User: What is the target?

Advisor: It is an IreB family regulatory phosphoprotein from Bacillota, possibly just one domain of it.

User: The binder is a 120-residue nanobody, numbered sequentially along its chain.

Target: MDLTPQERQVLEVVFTALQERGYDPARQLAHFLVTGEPAYITAHRGARTQAQRLDRVRLVEALVRAYLEPQFRPSSSGNDSPHEGGRAGSG

Starting design: QVQLQESGGGLVQPGGSLRLSCAASGLIPGENAMSWYRQAPGKERELVATTNTGGSSTQYADSVKGRFTISRDNAKNTVSLQMNSLKPEDTAVYYCNLESLRGPSGGDYWGQGTQVTVSS

In silico complex, binder last:
Amino acid sequence: MDLTPQERQVLEVVFTALQERGYDPARQLAHFLVTGEPAYITAHRGARTQAQRLDRVRLVEALVRAYLEPQFRPSSSGNDSPHEGGRAGSG
Amino acid sequence: QVQLQESGGGLVQPGGSLRLSCAASGLIPGENAMSWYRQAPGKERELVATTNTGGSSTQYADSVKGRFTISRDNAKNTVSLQMNSLKPEDTAVYYCNLESLRGPSGGDYWGQGTQVTVSS
């Protein structure tokens, strides 16, 4: 599941604007994606307005799949610590 | 709320120097970024220099690197911009900005601006 061209463009604007103002862009984006609060994103270069164009659930799903699916594919069992399923109740 | 007051602008010949100062007062968020922007007539406002509370993240526009130095005194809540080797293209109104991105309790505050004119 890849990011759309629009998502990539918006993230580039937001990330670089945060960087230019001296913030940690990953930290600020994480707060925005979790809360929906646009005040976590700088107003510099219109980044706050651009960030509000994102579908946050769709974006987070794409990022989680991109990071985790390669690590837990059925044919990919090579690590010393296979994923241990704690049998927590689904919540 | 936060109030910002710039000072130090003026007329200077090419190659000269000026030092801008910005004093912040009021309820200042503990984590913030203070910056200098400038706006020349007929142009968009642009970021010149920025620094955070700890000074660990300091950045400059390419057009001013090596000539301008931003510095910050947290005890006085003051940010300064030392401008050396000034050029006519540095002529602009310079604005102080304080931004805190801590969610709804954050803020974005601007000073009134101070004119810098570099003319032969």

Where is the site?

Advisor: It spans target residues L18 to Y23, Q28, E37, A39 to H44, and R48, in helices and loops. All structures and binding outcomes here are computed, and none has been measured.

User: The first round makes the binder replacements E31D in CDR1 and R102G and G103P in CDR3. The start has no reliable pose to give contacts. Do they impair predicted binding?

Advisor: No, they greatly improve it, and this becomes the baseline. G102 forms a backbone-to-backbone hydrogen bond with target A39, P103 rests against target E37 and Y40, and D31 makes no lasting contact. Flexible glycine beside rigid proline may shape the loop to fit, though no replacement is tested alone.

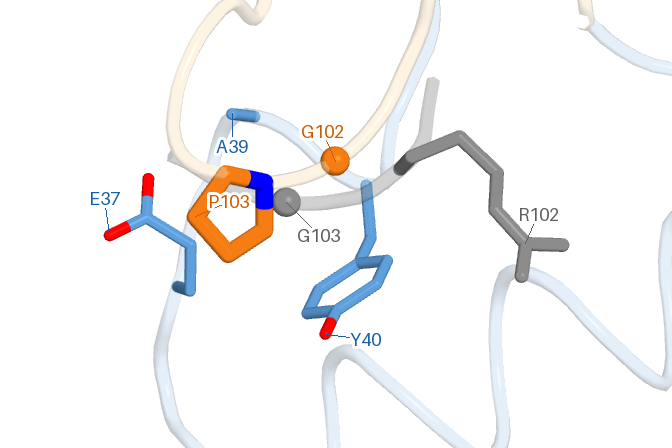
R102G and G103P by target E37, A39 and Y40, with old side chains gray, new ones orange and target residues blue. Here and below, any dashes link polar atoms that lie close in one sampled model; some don't hold up in repeat predictions, and the text doesn't count them.

User: Next come T53R and G55S, at CDR2 positions without steady contacts, and E99D. CDR3's E99 forms a salt bridge with target R21 and hydrogen bonds with Y23, T42 and the A43 backbone. Is predicted binding tighter or looser?

Advisor: Far looser, with no reliable pose. Aspartate keeps the charge but is one carbon shorter, so it may fall short of those partners.

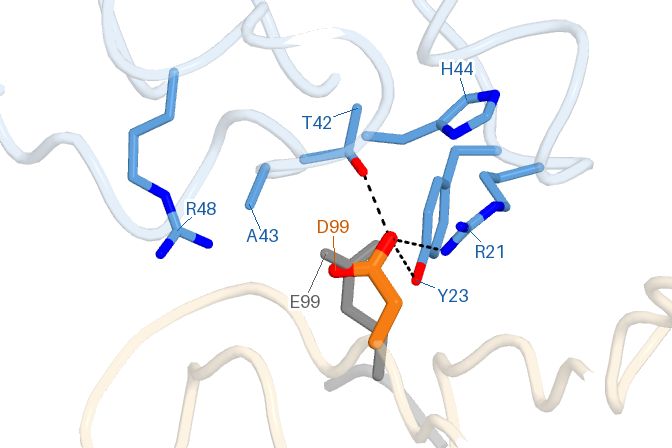
E99D with target R21, Y23, T42 and A43.

User: Take L101I, P103Y and G106K. CDR3's L101 nestles among target Y23, Q28, Y40, I41 and T42; P103 meets E37 and Y40; G106 grazes A39 and R48. Is predicted binding preserved, improved or reduced?

Advisor: Sharply reduced, and the pose is lost. Isoleucine branches nearer the backbone and may fit leucine's niche poorly, while losing proline could loosen the loop.

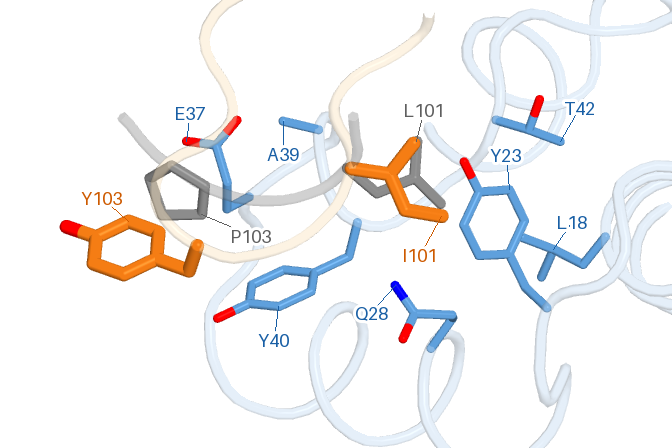
L101I and P103Y with target Y23, Q28, E37 and Y40.

User: Does G55S with G106A make the binder stick better? G55 has no steady partner, and G106 only brushes target A39 and R48.

Advisor: Yes, predicted binding improves, and both enter the baseline. S55 still lacks a steady contact and A106 grazes target A39, but binder N52 gains a hydrogen bond to the target G22 backbone. Replacing glycines may steady the loops. G55S now looks an unlikely cause of the second round's loss.

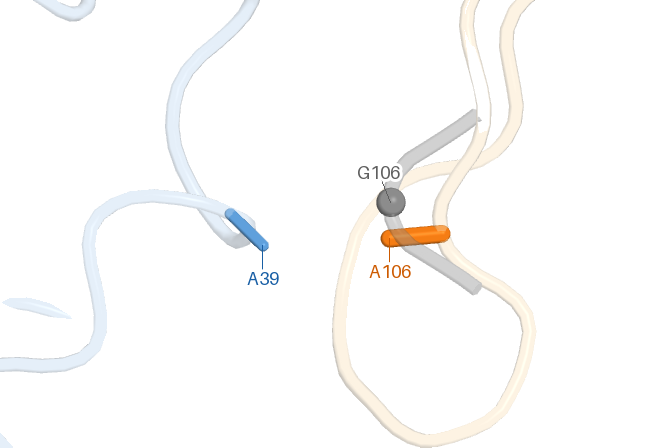
G106A beside target A39.

User: CDR2's S57 hydrogen-bonds to the target G22 backbone, and L101 fills its niche. Do S57Q and L101W impair binding?

Advisor: Yes, severely in the prediction, leaving no convincing pose. Tryptophan may be too large for the space between target Y23 and Y40.

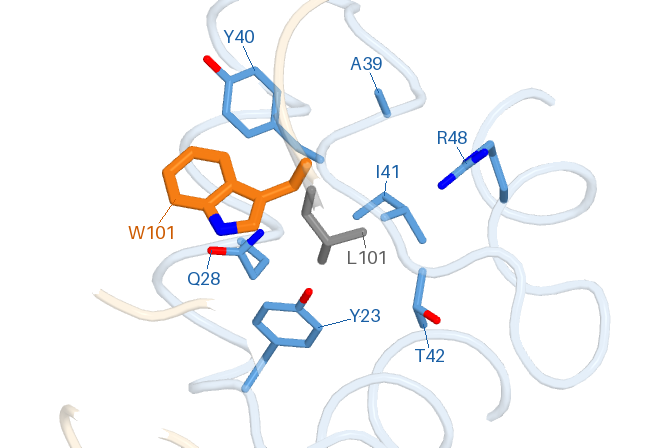
L101W with target Y23, Q28, Y40 and T42.

User: What about A33V, L101N and D108E? CDR1's A33 bonds through its backbone to target R21 and touches Y23, L101 is in its niche, and CDR3's D108 skims target A43. Tighter or looser?

Advisor: Much looser, the prediction says, with no settled pose. Asparagine puts a polar amide in a largely nonpolar spot, and valine may crowd target Y23.

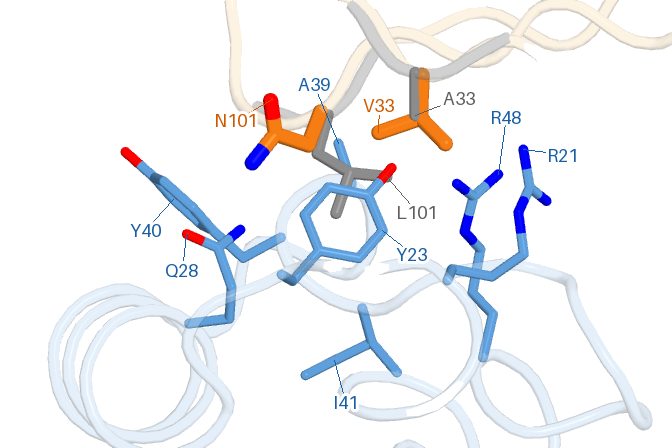
L101N and A33V with target R21, Y23 and Y40.

User: L101 and P103 both lean on target Y40. Is binding preserved, improved or reduced after L101R and P103L?

Advisor: Predicted binding is greatly reduced, and no dependable pose emerges. Burying arginine's charge is probably costly, and leucine lacks proline's backbone constraint.

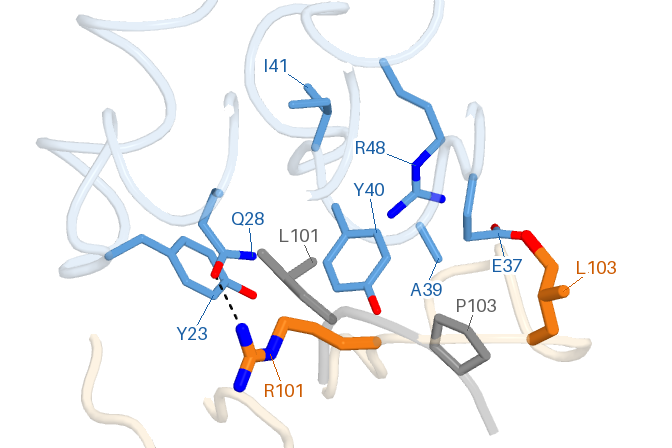
L101R and P103L with target Y23, E37 and Y40.

User: CDR2's N52 bonds to the backbone of target G22, and G102 to that of A39. Do N52Y and G102D make the binder stick better?

Advisor: No, predicted binding is far worse. Y52 lies against target G22 and Y23, and D102 forms a salt bridge with target R27. But both original hydrogen bonds go, as do those from binder A33 and S57. The new contacts apparently cannot compensate.

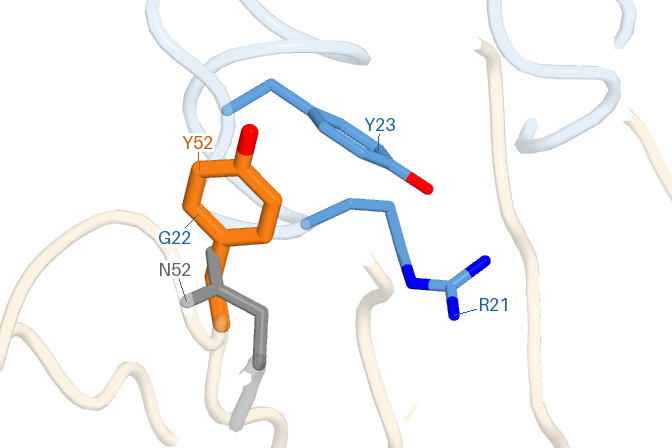
N52Y with target R21, G22 and Y23.

User: CDR2's T50 rests on target R21, S57 bonds to G22, and CDR3's N97 hydrogen-bonds to R21. Do T50N, S57Q and N97Q impair binding?

Advisor: Yes, the predicted loss is large. N50 bonds to the target E20 backbone and binder E99 gains a backbone bond to target Y23, but Q57 only grazes target Q19 and G22, and Q97 scarcely reaches R21. Binder A33 loses its bond to R21, and framework Y37 lets go of target H44. Disturbing the cradle around R21 is a likely cause.

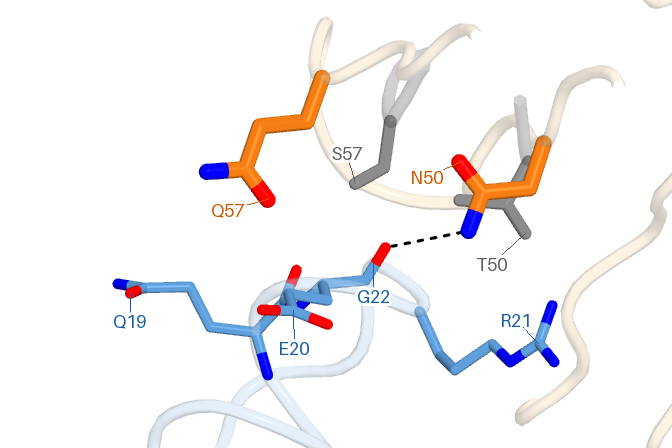
T50N and S57Q with target Q19, E20, R21 and G22.

User: E99 holds its polar network around target R21, Y23 and T42, with L101 packed nearby. Do E99Y and L101I give tighter or looser binding?

Advisor: Far looser in the prediction, without a credible pose. Tyrosine probably cannot reproduce the carboxylate's hydrogen bonds, though isoleucine may share the blame.

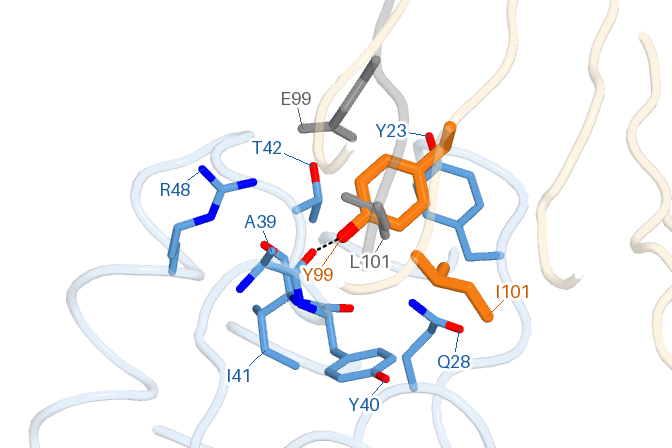
L101I and E99Y with target Y23, Y40 and T42.

User: Now P29S and S35G in CDR1, and G54R in CDR2. Only S35 has a steady contact, a hydrogen bond to target R21. Is binding preserved, improved or reduced?

Advisor: Improved in the prediction, so all three join the baseline. S29 and R54 find no steady partner, and G35 just brushes target R21. Binder A33 now packs against R21, and E99 gains a backbone bond to target Y23 but loses its salt bridge. Binder S57 loses its bond to G22. Glycine may give R21 room to settle, but the contacts do not clearly explain the gain.

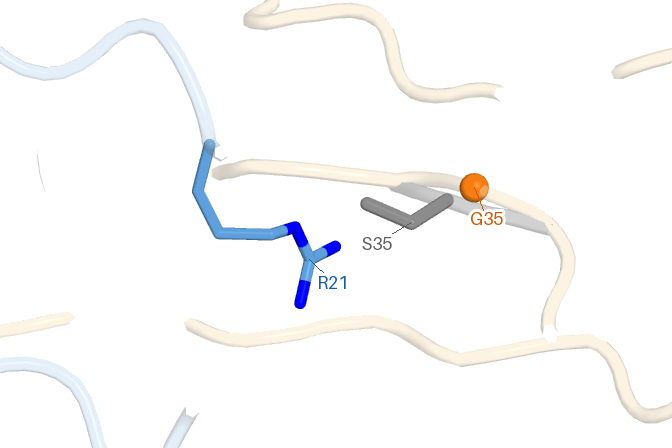
S35G beside target R21.

User: A33 lies against target R21 and Y23, N52 against G22, and L101 in its niche. Do A33L, N52D and L101V make the binder stick better?

Advisor: No, predicted binding is much worse and the pose uncertain. Leucine may overfill position 33 while valine underfills 101.

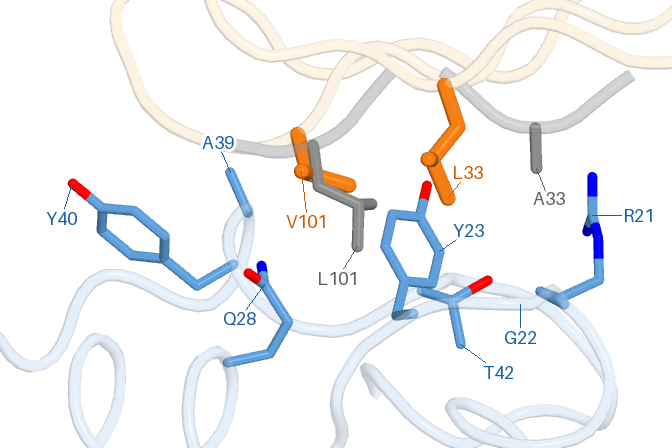
L101V and A33L with target R21, Y23 and Y40.

User: T50 now hydrogen-bonds to target R21 as well as touching it, L101 packs as before, and G102 pairs with target A39. Do T50V, L101F and G102D impair binding?

Advisor: Yes, heavily, with no trustworthy pose predicted. Valine lacks threonine's hydroxyl, phenylalanine may crowd the niche, and aspartate may strain the turn.

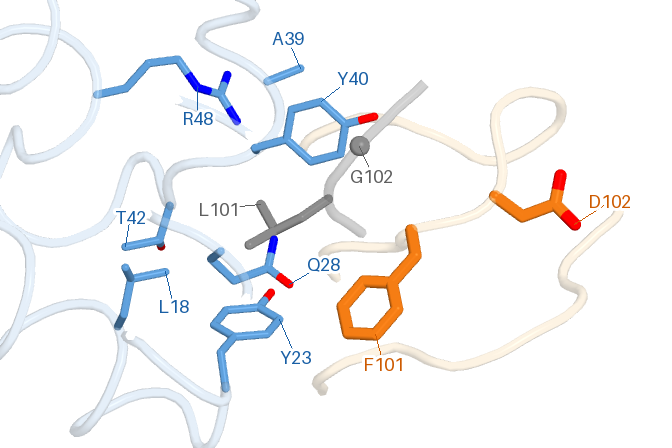
L101F and G102D, laid onto the earlier design's pose, with target Y23, A39 and Y40.

User: T53 has no steady contact, and CDR3's S100 merely skims target Y23. Do T53Y and S100V give tighter or looser binding?

Advisor: Neither; predicted binding is about the same, and the baseline stays. The new side chains make no lasting contact, which probably explains why they are tolerated.

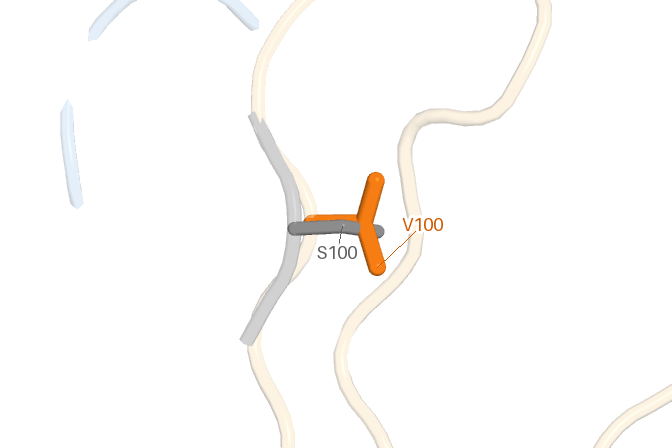
S100V, with no target residue close enough to be drawn.

User: CDR1's M34 grazes target R21, S57 grazes G22, and G102 bonds to A39. Is binding preserved, improved or reduced with M34Y, S57I and G102F?

Advisor: Reduced, according to the prediction. Y34 still only brushes R21, I57 rests on G22, and F102 spreads over target R27, Q28, H31 and Y40. Binder Q59 gains a bond to the target E20 backbone. The bond to A39 disappears, however, and may matter more than the added packing.

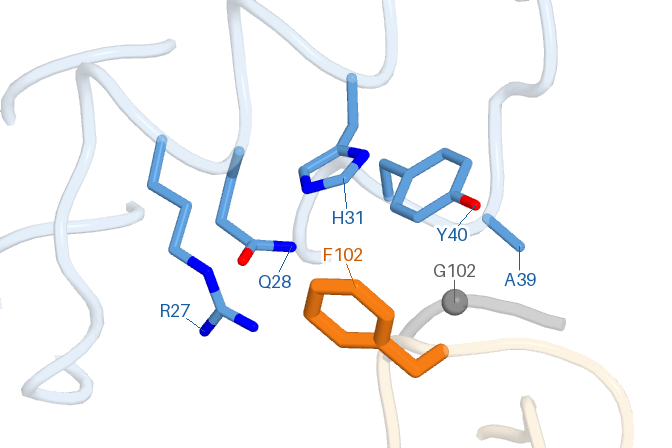
G102F with target R27, Q28, H31, A39 and Y40.

User: Do A33G, S57D and G102R make the binder stick better? The old residues touch target R21 and Y23, G22 faintly, and A39, respectively.

Advisor: No, predicted binding is far worse, with no clear pose. Glycine removes the methyl that meets R21 and Y23, and arginine restores the starting residue at 102, perhaps upsetting the turn.

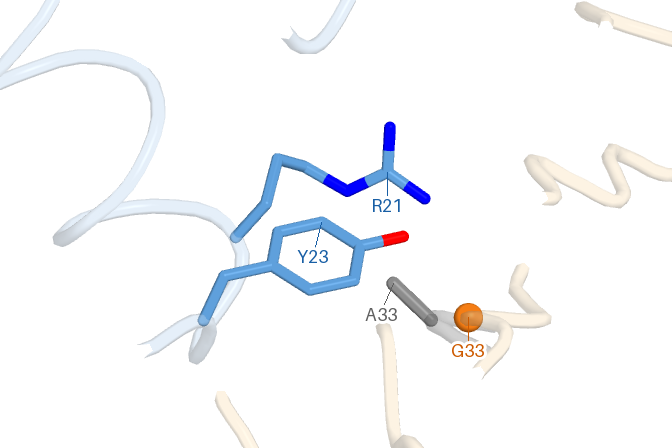
A33G with target R21 and Y23.

User: S55 now bonds to the target G22 backbone, L101 occupies its niche, and G102 pairs with target A39. Do S55A, L101I and G102S impair binding?

Advisor: Yes, predicted binding drops steeply and the pose is lost. Alanine lacks serine's hydroxyl, and even modest changes at 101 and 102 may spoil the loop's fit.

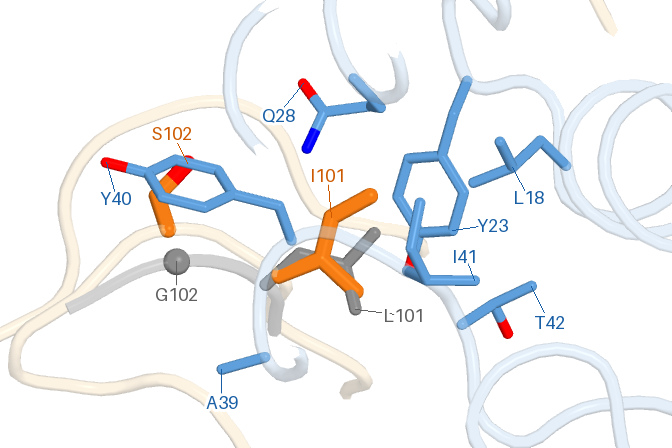
L101I and G102S with target Y23, A39 and Y40.

User: Which design is best overall, and what does this target want?

Advisor: The round eleven design, carrying P29S, E31D, S35G, G54R, G55S, R102G, G103P and G106A. It has a confidently modelled interface and is predicted to bind far better than the start.

Final design: QVQLQESGGGLVQPGGSLRLSCAASGLISGDNAMGWYRQAPGKERELVATTNTRSSSTQYADSVKGRFTISRDNAKNTVSLQMNSLKPEDTAVYYCNLESLGPPSAGDYWGQGTQVTVSS

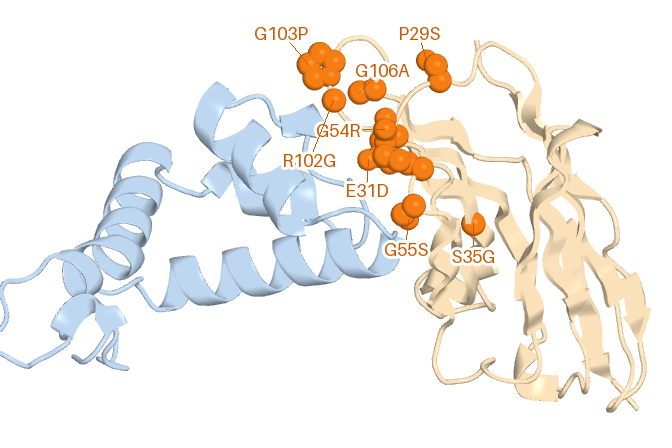
The final complex, with the target pale blue, the binder pale orange and side chains that differ from the start as orange spheres.

The predictions favor a CDR3 with glutamate at 99 for hydrogen bonds to target Y23, T42 and A43, leucine at 101 for the niche between Y23 and Y40, glycine at 102 for backbone pairing with A39, and proline at 103 against E37 and Y40.

They also favor enclosing target R21 with a small A33, hydrogen-bonding Y37, T50 and N97, and nonpolar L47. Framework Y37 and L47 meet target H44 too, while binder N52, S55 and Q59 follow target Q19 to G22, and D31 touches Y23.

Binder positions 53 and 100 look tolerant. The predictions argue against reshaping L101, adding a side chain at 102, resizing A33 or E99, and trading backbone hydrogen bonds for bulk. Since replacements always come in groups, each single-position preference remains an inference.